The target was subunit IIA of a PTS lactose/cellobiose transporter from Actinomycetes. Its site was mostly helical and rich in glutamates, with several arginines and a few hydrophobic side chains among them.

Target sequence: MSTTPSQAPNDEAMKIIINAGKGRTDTYAALSAVAEGDFRRAGELLESADKSVSEAHVVHTDRIQQEASGEPTAYSMLFTHAEDTLMTAYGELRLVRKMLPIFENYETRLRALEEREVAQP

Starting antibody Fv: VH: QVQLQQSGAEVKKPGESLKISCEASGYTFASYWMGWVRQMPGKGLEWMGIIKPIIGSIRYSPPFQGQVTITADRSITTAYLEWSSLKASDTAMYYCARGVAYQINGPLYPWGQGTLVTVSS VL: DIQMTQSPDSLAVSLGERATINCESSQTLFDKLHKVNDLAWYQQKPGQPPKLLISWASTRASGVPDRFSGSGSGTSFTLTISSLQAEDVAVYYCQQIYRSPLTFGQGTRLEIK

Backbone model:
């Protein structure tokens, strides 16, 4: 896929903010699903979050390639905010992915205990 | 001993409000999911939705989203099902039934005795 | 949403004979995390609330007689009553407990022939 430089720097920043924001929304929803013990839904939401964050990462990578090609780059508060939003979304996503197996292990043990309760005479 | 005691039968007119109750005893009410199931006269069982009081999570089956409100009061270990405006098609038996503690997706046991709601002009 | 279809809609079985009720889901109910199938069976006798018979496709609930058994995997499940008793006259429901909304089958009415 060709990475054509954006001709509207604010458009690039907004793409990052929107996609990172979608990723964060889905990451938080996934954590809520973990609290409900709904690990299948949590997994689906994390996959959706990863897709959105990856889309934002593509835009960010295009900006880096633009700078590497010698094009002028100017400071933009909006783009700085977009990068902060992306890094935050990425960090949150990775953290929740690492926490998932911890809670899955605990839920599995609790389920075994509750199955004994349901099966008791 | 786990018990679910539902409020008595109701005869209502279309447009009236109604709140029926399911009082739980014999277990840690706030820590278990509590479901509501509708059975229309001569028909099968319909999963309406479910609540976990301690985390405040509620999930509705799509046909019931926005049609009823599921709530709980932890201080009196009671779950509620509420209509703001009853329709004749709401005539049915309504059961509460306890889910598992650790996740939203589980079997229902025990069941309340049911509350018959009759809505007629 | 997962659709649950029971068959037959009704059946009549002689006392002491085997009764078989089938339940099919529109998608797999196999839970890879717990390595079980997320299906429950309920019995509803006339004028009574439903009663849990089988959880996780094959685990009998407390107080359920040995003549009741559940089997199957993936999308196809069976409730078997090995020797029908008079008190087994009821409507039987399967329920998927895999993904909310936790849908029920339409029910199977069991009568004495």
């Amino acid at each position: 896929m060709s990475t054509t430089p954006s001709q509207a720097p604010n458009d690039e920043a907004m793409k990052i903010i929107i996609n990172a924001g979608k990723g964060r929304t889905d990451t938080y929803a996934a954590l809520s699903a973990v609290a409900e013990g709904d690990f299948r839904r949590a997994g689906e939401l994390l996959e959706s979050a990863d897709k959105s964050v990856s889309e934002a990462h593509v835009v960010h990578t295009d900006r880096i390639q633009q700078e590497a090609s010698g094009e002028p780059t100017a400071y933009s508060m909006l783009f700085t905010h977009a990068e902060d939003t992306l890094m935050t979304a990425y960090g949150e996503l990775r953290l929740v992915r690492k926490m998932l197996p911890i809670f899955e292990n605990y839920e599995t043990r609790l389920r075994a205990l509750e199955e004994r309760e349901v099966a008791q005479p | 001993q786990v018990q679910l005691q539902q409020s008595g039968a109701e005869v209502k007119k279309p447009g009236e409000s109604l709140k029926i109750s399911c009082e739980a005893s014999g277990y840690t009410f706030a820590s278990y999911w509590m479901g509501w199931v509708r059975q229309m006269p001569g028909k099968g069982l319909e999963w309406m939705g479910i609540i976990k009081p301690i985390i405040g999570s509620i999930r509705y089956s799509p046909p019931f989203q926005g049609q009823v409100t599921i709530t709980a009061d932890r201080s009196i270990t009671t779950a509620y099902l509420e209509w703001s405006s009853l329709k004749a098609s709401d005539t049915a038996m309504y059961y509460c039934a306890r889910g598992v503690a650790y996740q939203i997706n589980g079997p229902l046991y025990p069941w309340g005795q049911g509350t018959l709601v009759t809505v007629s002009s | 949403d997962i659709q649950m279809t029971q068959s037959p809609d009704s059946l009549a079985v002689s006392l002491g004979e085997r009764a078989t009720i089938n339940c099919e889901s529109s998608q797999t109910l196999f839970d890879k995390l717990h390595k079980v199938n997320d299906l429950a069976w309920y019995q509803q006798k006339p004028g009574q609330p439903p009663k849990l018979l089988i959880s996780w496709a094959s685990t009998r609930a407390s107080g359920v007689p040995d003549r009741f058994s559940g089997s199957g995997s993936g999308t196809s499940f069976t409730l078997t009553i090995s020797s029908l008793q008079a008190e087994d006259v009821a409507v039987y429901y399967c329920q998927q407990i895999y993904r909310s909304p936790l849908t029920f089958g339409q029910g199977t009415r069991l009568e004495i022939k």

Binder residues carry the prefix H: (heavy chain) or L: (light chain), and target residues carry none. Numbering is sequential along each chain and follows no antibody scheme. Every structure, and every gain, loss or neutral effect, was a computational estimate rather than a measurement.

In the starting model, the heavy chain gathered around the turn from Glu36 to Asp38, and its third complementarity-determining loop, CDR-H3, reached the helix bearing Glu107 and Glu114. The light chain met Arg40 and Arg111 with two aspartates, L:Asp31 and L:Asp38.

## Design 1: H:Ile104Leu and H:Asn105Glu

Together, H:Ile104Leu and H:Asn105Glu were predicted to leave the binder far less able to bind the target. In CDR-H3, H:Ile104 had rested against Asp38 and shared a backbone hydrogen bond with Glu36, while H:Asn105 had only grazed Asp38 and Arg40. The variant could not be placed reliably, so its contacts were unknown. A new negative charge near Asp38 may have been unfavorable.

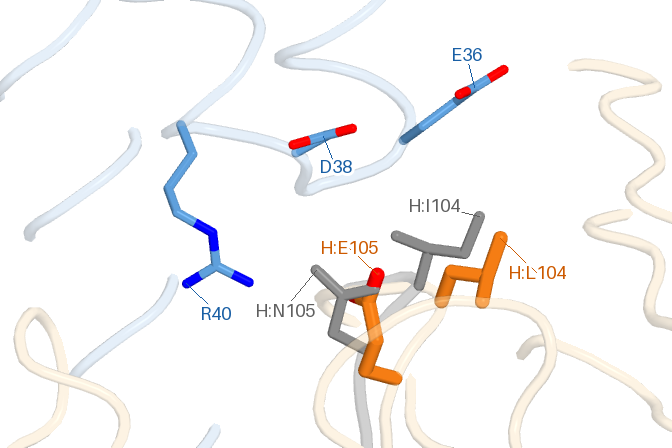
H:Ile104Leu and H:Asn105Glu near Glu36, Asp38 and Arg40, with old side chains gray, new ones orange and target residues blue. These views use one predicted model apiece and draw its polar contacts as dashes; the discussion ignores those that don't recur across predictions.

## Design 2: H:Ala101Phe and L:Tyr98Lys

H:Ala101Phe with L:Tyr98Lys left a much weaker binder in the model. The phenylalanine kept alanine's backbone hydrogen bond to Glu114 and added contact with Leu110. In CDR-L3, however, lysine scarcely reached Arg40, which tyrosine had held through packing and a backbone hydrogen bond. L:Asp31 also lost its salt bridge to Arg40, suggesting that the added positive charge disturbed this region.

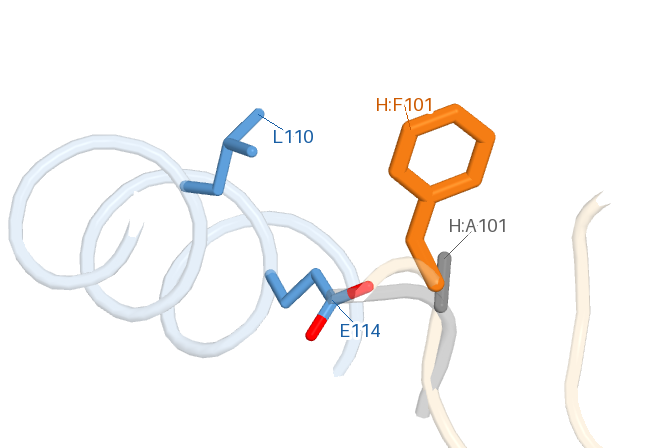
H:Ala101Phe with Leu110 and Glu114.

## Design 3: H:Ile55Met and H:Tyr102Glu

In predicted binding, the variant with H:Ile55Met and H:Tyr102Glu underperformed the start, still the best design so far. Methionine extended a CDR-H2 contact from Glu36 to Ala35. H:Tyr102 had lain across Glu107, Leu110, Arg111 and Glu114. Glutamate paired with Arg111 but gave up most of that packing and sat near the like charges of Glu107 and Glu114, probably a poor trade.

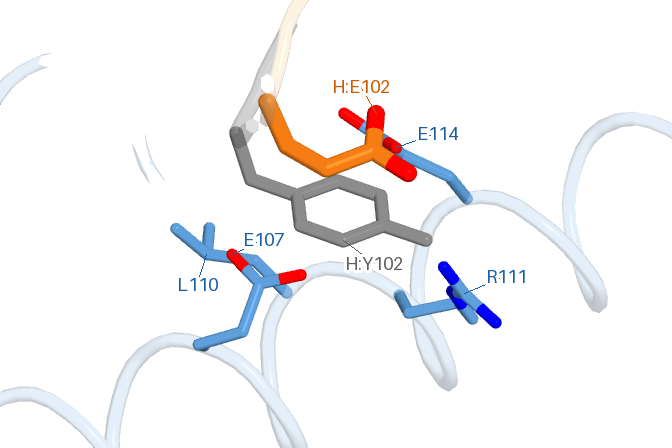
H:Tyr102Glu among Glu107, Leu110, Arg111 and Glu114.

## Design 4: H:Val100Arg and L:Ser62Trp

Once H:Val100Arg and L:Ser62Trp were made, the modelled interaction was strengthened, and both were carried forward. Valine had hardly touched Glu114, whereas the long, positive arginine formed salt bridges with Glu107 and Glu114, despite lying against Arg111. In CDR-L2, serine's hydrogen bond to the Gln120 backbone gave way to a broad ring covering Ala119, Gln120 and Pro121. H:Tyr102 also exchanged Arg111 and Glu114 for contacts from Val34 to Glu36. Either substitution, or both, could have supplied the gain.

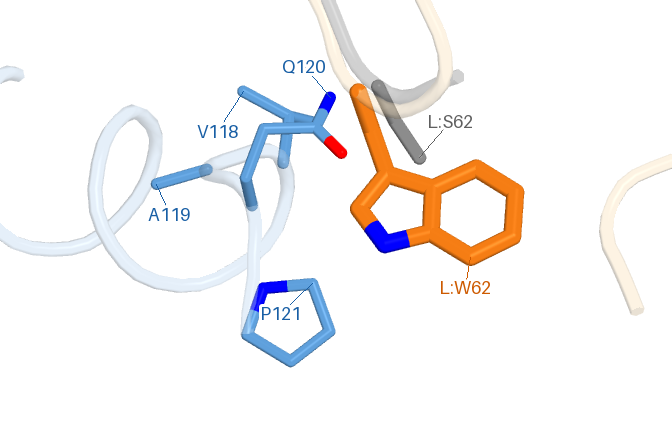
L:Ser62Trp beside Val118, Ala119, Gln120 and Pro121.

## Design 5: H:Gln103Ser and H:Tyr109Lys

The computed effect of H:Gln103Ser and H:Tyr109Lys was to strengthen binding, and both were kept. Glutamine had touched Glu107 and hydrogen-bonded to Arg111. The shorter serine instead nestled against Gly37 and bonded to its backbone, plausibly a good fit because glycine allows a close approach. L:Asp38 also regained a salt bridge with Arg111. Neither H:Tyr109 nor its replacement made lasting target contact, though an indirect contribution remained possible.

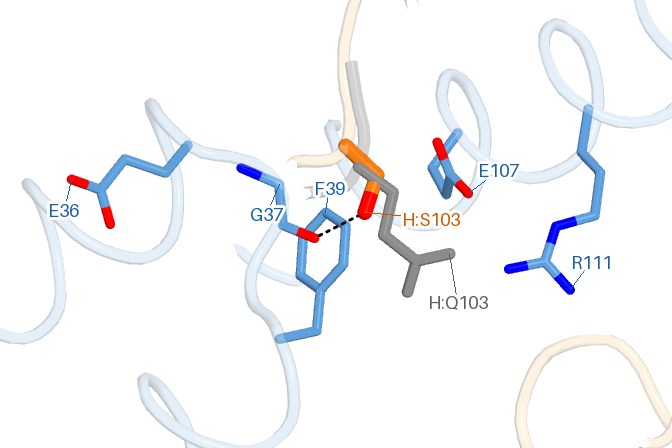
H:Gln103Ser with Gly37, Glu107 and Arg111.

## Design 6: L:Tyr98Trp

L:Tyr98Trp was expected to leave the binder about as able to bind as the best design so far, and was not kept. Like tyrosine, tryptophan lay against Arg40 and hydrogen-bonded to it through the backbone. Either aromatic ring apparently suited the arginine.

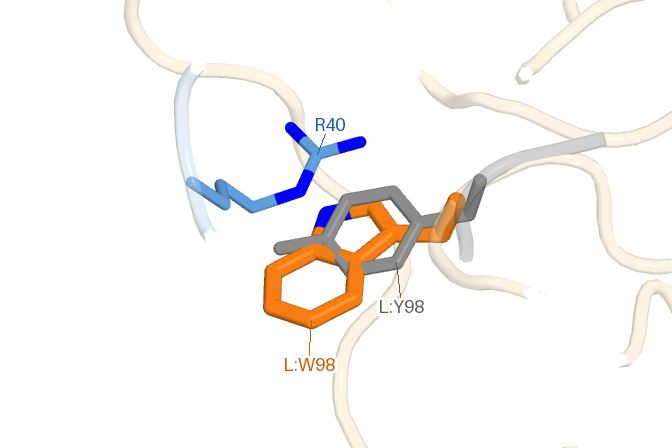
L:Tyr98Trp beside Arg40.

## Design 7: H:Tyr102Trp and L:Arg99Tyr

H:Tyr102Trp with L:Arg99Tyr gave a binder predicted to be about equally good, and neither was adopted. Tryptophan retained Gly37, Phe39 and Leu110 and reached Phe103, but lost tyrosine's other contacts, including a hydrogen bond to the Val34 backbone. In CDR-L3, arginine had formed a salt bridge with Glu44 while close to the like charge of Arg40. Tyrosine touched both and hydrogen-bonded to Arg41 and Glu44. Gains and losses may have cancelled.

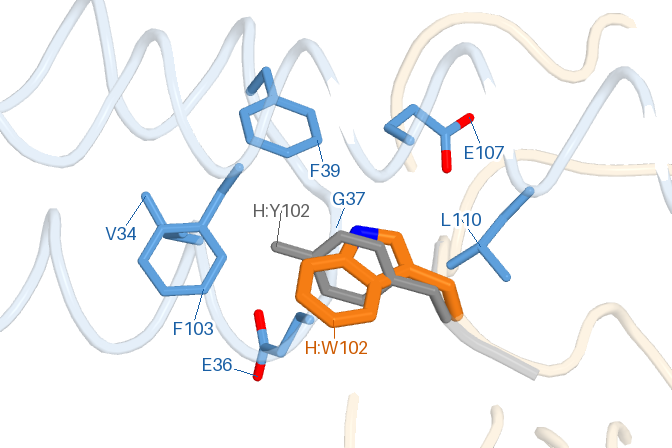
H:Tyr102Trp among Val34, Gly37, Phe39, Phe103 and Leu110.

## Design 8: H:Ser103Leu and L:Asp31Asn

With H:Ser103Leu and L:Asp31Asn, computed binding fell short of the best design so far. Leucine contacted Gly37, Phe39 and Glu107 but had no hydroxyl to bond with the Gly37 backbone. In CDR-L1, neutral asparagine merely brushed Arg40, where aspartate had formed salt bridges with Arg40 and Arg111. Either loss of polar contact could have explained the decline.

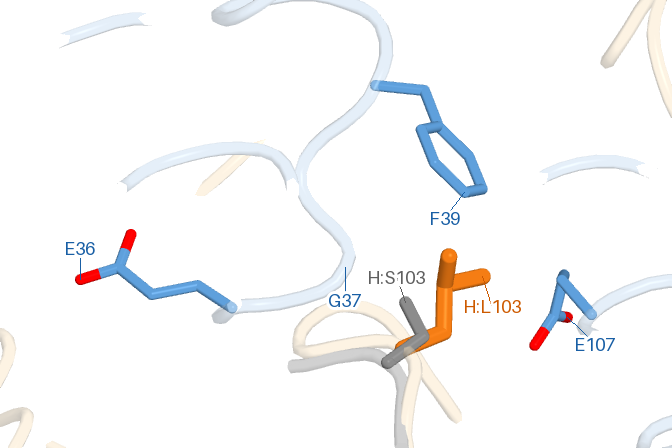
H:Ser103Leu with Glu36, Gly37, Phe39 and Glu107.

## Design 9: H:Trp33Arg and H:Arg59Asp

After H:Trp33Arg and H:Arg59Asp, the predicted interaction was severely undermined. In CDR-H1, arginine replaced tryptophan's packing against Glu36 with a salt bridge and a hydrogen bond. In CDR-H2, aspartate made no stable contact, forfeiting arginine's salt bridges to Glu36 and Asp38, and nearby H:Ile55 and H:Ser57 lost packing. The acidic turn probably repelled the aspartate.

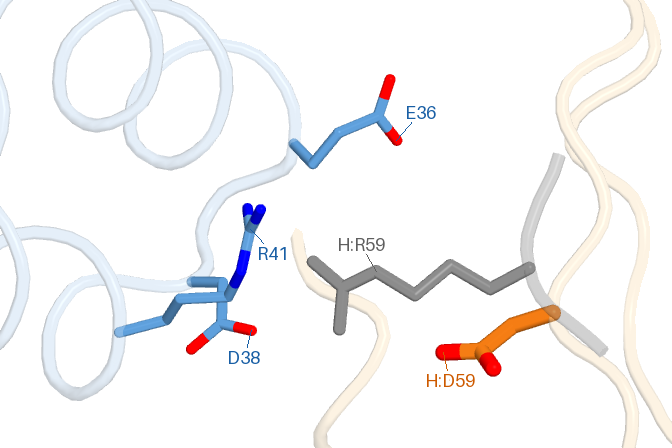
H:Arg59Asp near Glu36, Asp38 and Arg41.

## Design 10: L:His34Asn

What L:His34Asn did to modelled binding was strengthen it, and this lone substitution was carried forward. Histidine had hydrogen-bonded to Glu107 and Arg111. Asparagine kept the Glu107 bond and rested against Thr108 and Arg111. Its smaller size perhaps let CDR-L1 settle closer, since L:Leu33 gained contact with Phe39 and Thr108, and L:Val36 with Arg111. The gain came even though L:Asp31 and L:Asp38 lost their salt bridges to Arg111, suggesting that those were dispensable.

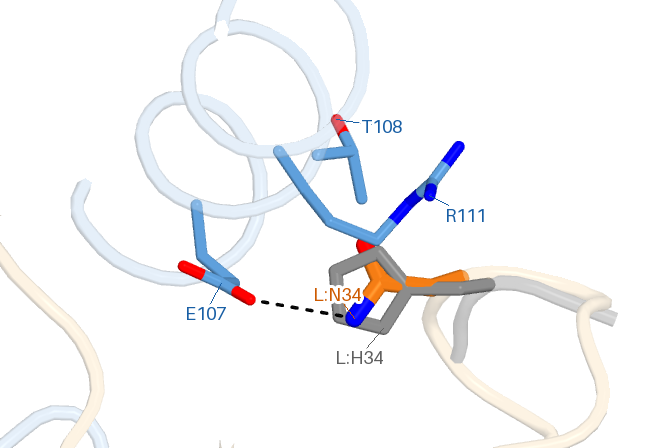
L:His34Asn with Glu107, Thr108 and Arg111.

## Design 11: L:Asp31Val and L:Asn34Ile

L:Asp31Val and L:Asn34Ile were predicted to leave the binder far less able to bind. Both hydrophobic side chains found packing around Phe39, but the salt bridge to Arg40 and the hydrogen bond to Glu107 disappeared. The binder shifted on the target, and H:Trp33, H:Ile55 and H:Ser57 lost contacts with Glu36. The polar pair may therefore have helped position the whole Fv.

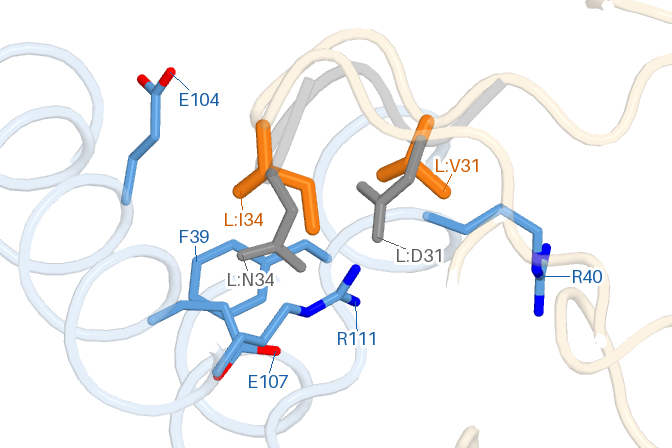
L:Asp31Val and L:Asn34Ile near Phe39, Arg40, Glu104 and Glu107, with the old binder laid onto the new pose.

## Design 12: H:Tyr102Trp and L:Ala61Thr

H:Tyr102Trp with L:Ala61Thr left a roughly equal binder in the calculations, and neither was retained. This time tryptophan preserved the hydrogen bond to the Val34 backbone, while trading Ala35 and Glu107 for Phe103 and Tyr106. In CDR-L2, threonine leaned on Val118, which alanine had only skimmed. These new contacts brought no evident benefit.

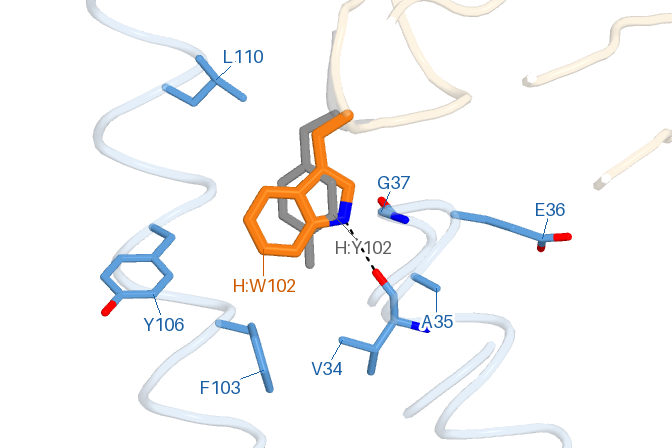
H:Tyr102Trp among Val34, Gly37, Phe103, Tyr106 and Leu110.

## Design 13: H:Ser103Pro and L:Arg99Tyr

The variant with H:Ser103Pro and L:Arg99Tyr underperformed the best design so far in predicted binding. Proline touched Gly37 and Glu107 but lacked serine's hydrogen bond, and L:Asn34 switched its own bond from Glu107 to Thr108. Tyrosine again replaced the Glu44 salt bridge with a hydrogen bond and packing. Because it had been tolerated in design 7, proline was the likelier cause, although neither was tested alone.

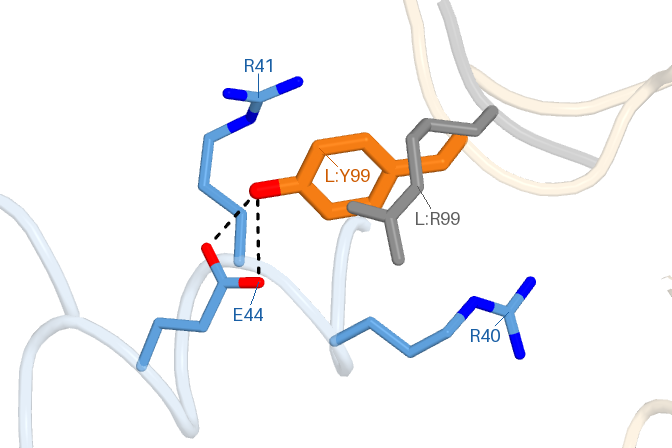
L:Arg99Tyr with Arg40, Arg41 and Glu44.

## Design 14: L:Ser55Thr and L:Thr59Ile

With L:Ser55Thr and L:Thr59Ile in place, the computed interaction was essentially preserved, and the best design so far stood. The first, a framework substitution, left a glancing contact with Val118 unchanged. In CDR-L2, isoleucine stayed against Glu115 without threonine's hydrogen bond, suggesting that this bond contributed little.

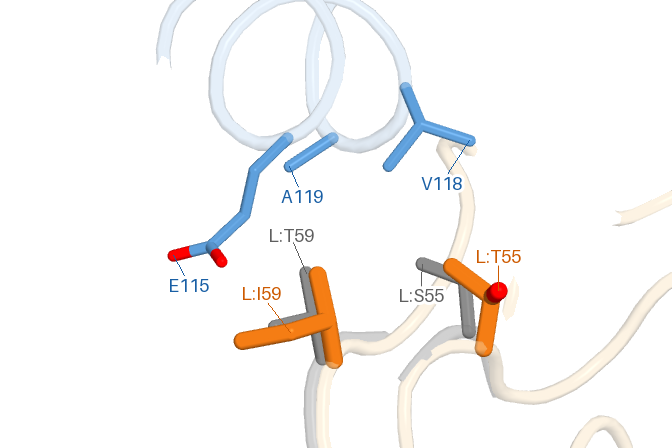
L:Ser55Thr and L:Thr59Ile near Glu115, Val118 and Ala119.

## Design 15: L:Arg60Val

L:Arg60Val left predicted binding much as it was, and was not kept. Arginine had made only faint contact with Val118 and Ala119, and valine just grazed Ala119. This CDR-L2 side chain seemed too peripheral to matter much.

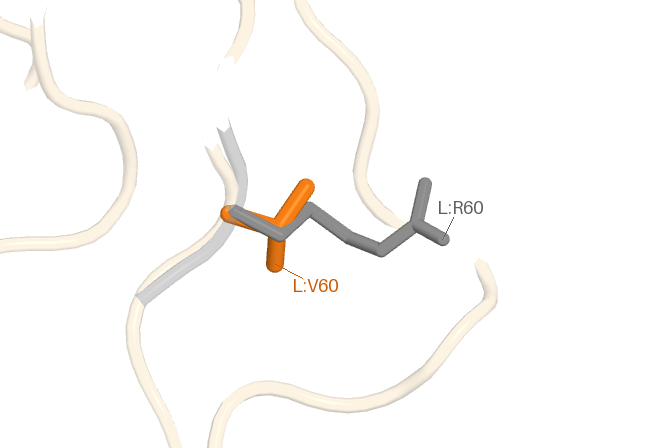
L:Arg60Val, with no target residue close enough to be drawn.

## The resulting binder

Design 10 was the best overall, with a confidently modelled interface and predicted binding far better than the start. It carried H:Val100Arg, H:Gln103Ser, H:Tyr109Lys, L:His34Asn and L:Ser62Trp.

Final sequence: VH: QVQLQQSGAEVKKPGESLKISCEASGYTFASYWMGWVRQMPGKGLEWMGIIKPIIGSIRYSPPFQGQVTITADRSITTAYLEWSSLKASDTAMYYCARGRAYSINGPLKPWGQGTLVTVSS VL: DIQMTQSPDSLAVSLGERATINCESSQTLFDKLNKVNDLAWYQQKPGQPPKLLISWASTRAWGVPDRFSGSGSGTSFTLTISSLQAEDVAVYYCQQIYRSPLTFGQGTRLEIK

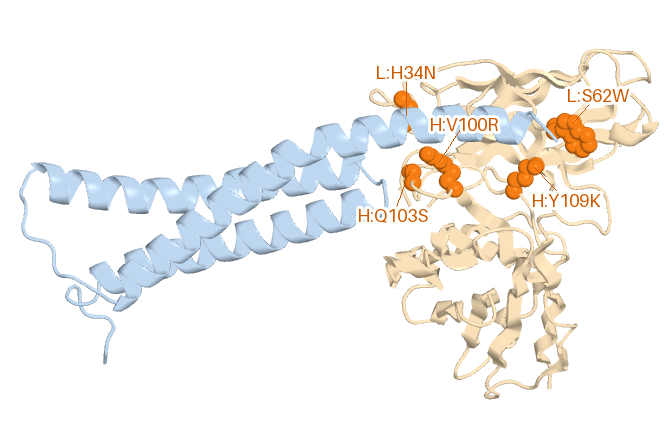
The whole final complex, with the target pale blue, the binder pale orange and side chains that differ from the start as orange spheres.

Most substitutions came in pairs, so individual roles remained largely inferred. The predictions favored matching the target's charges locally: H:Arg59 at Glu36 and Asp38, H:Arg100 at Glu107 and Glu114, and L:Asp31 with L:Asp38 at Arg40. They also favored compact hydrogen-bonding side chains, with H:Ser103 at the Gly37 backbone and L:Asn34 at Glu107. Aromatic rings supplied packing, with L:Trp62 over the end of the target chain and either tyrosine or tryptophan at H:102 and L:98.

The predictions argued against placing acidic residues beside the target's acidic patches, replacing the ring beside Arg40 with lysine, or giving up the L:Asp31 salt bridge to Arg40. Hydrophobic substitutions were tolerated at the CDR-L2 rim, but designs that exchanged the polar contacts of H:Ser103 or L:Asn34 for packing fared worse.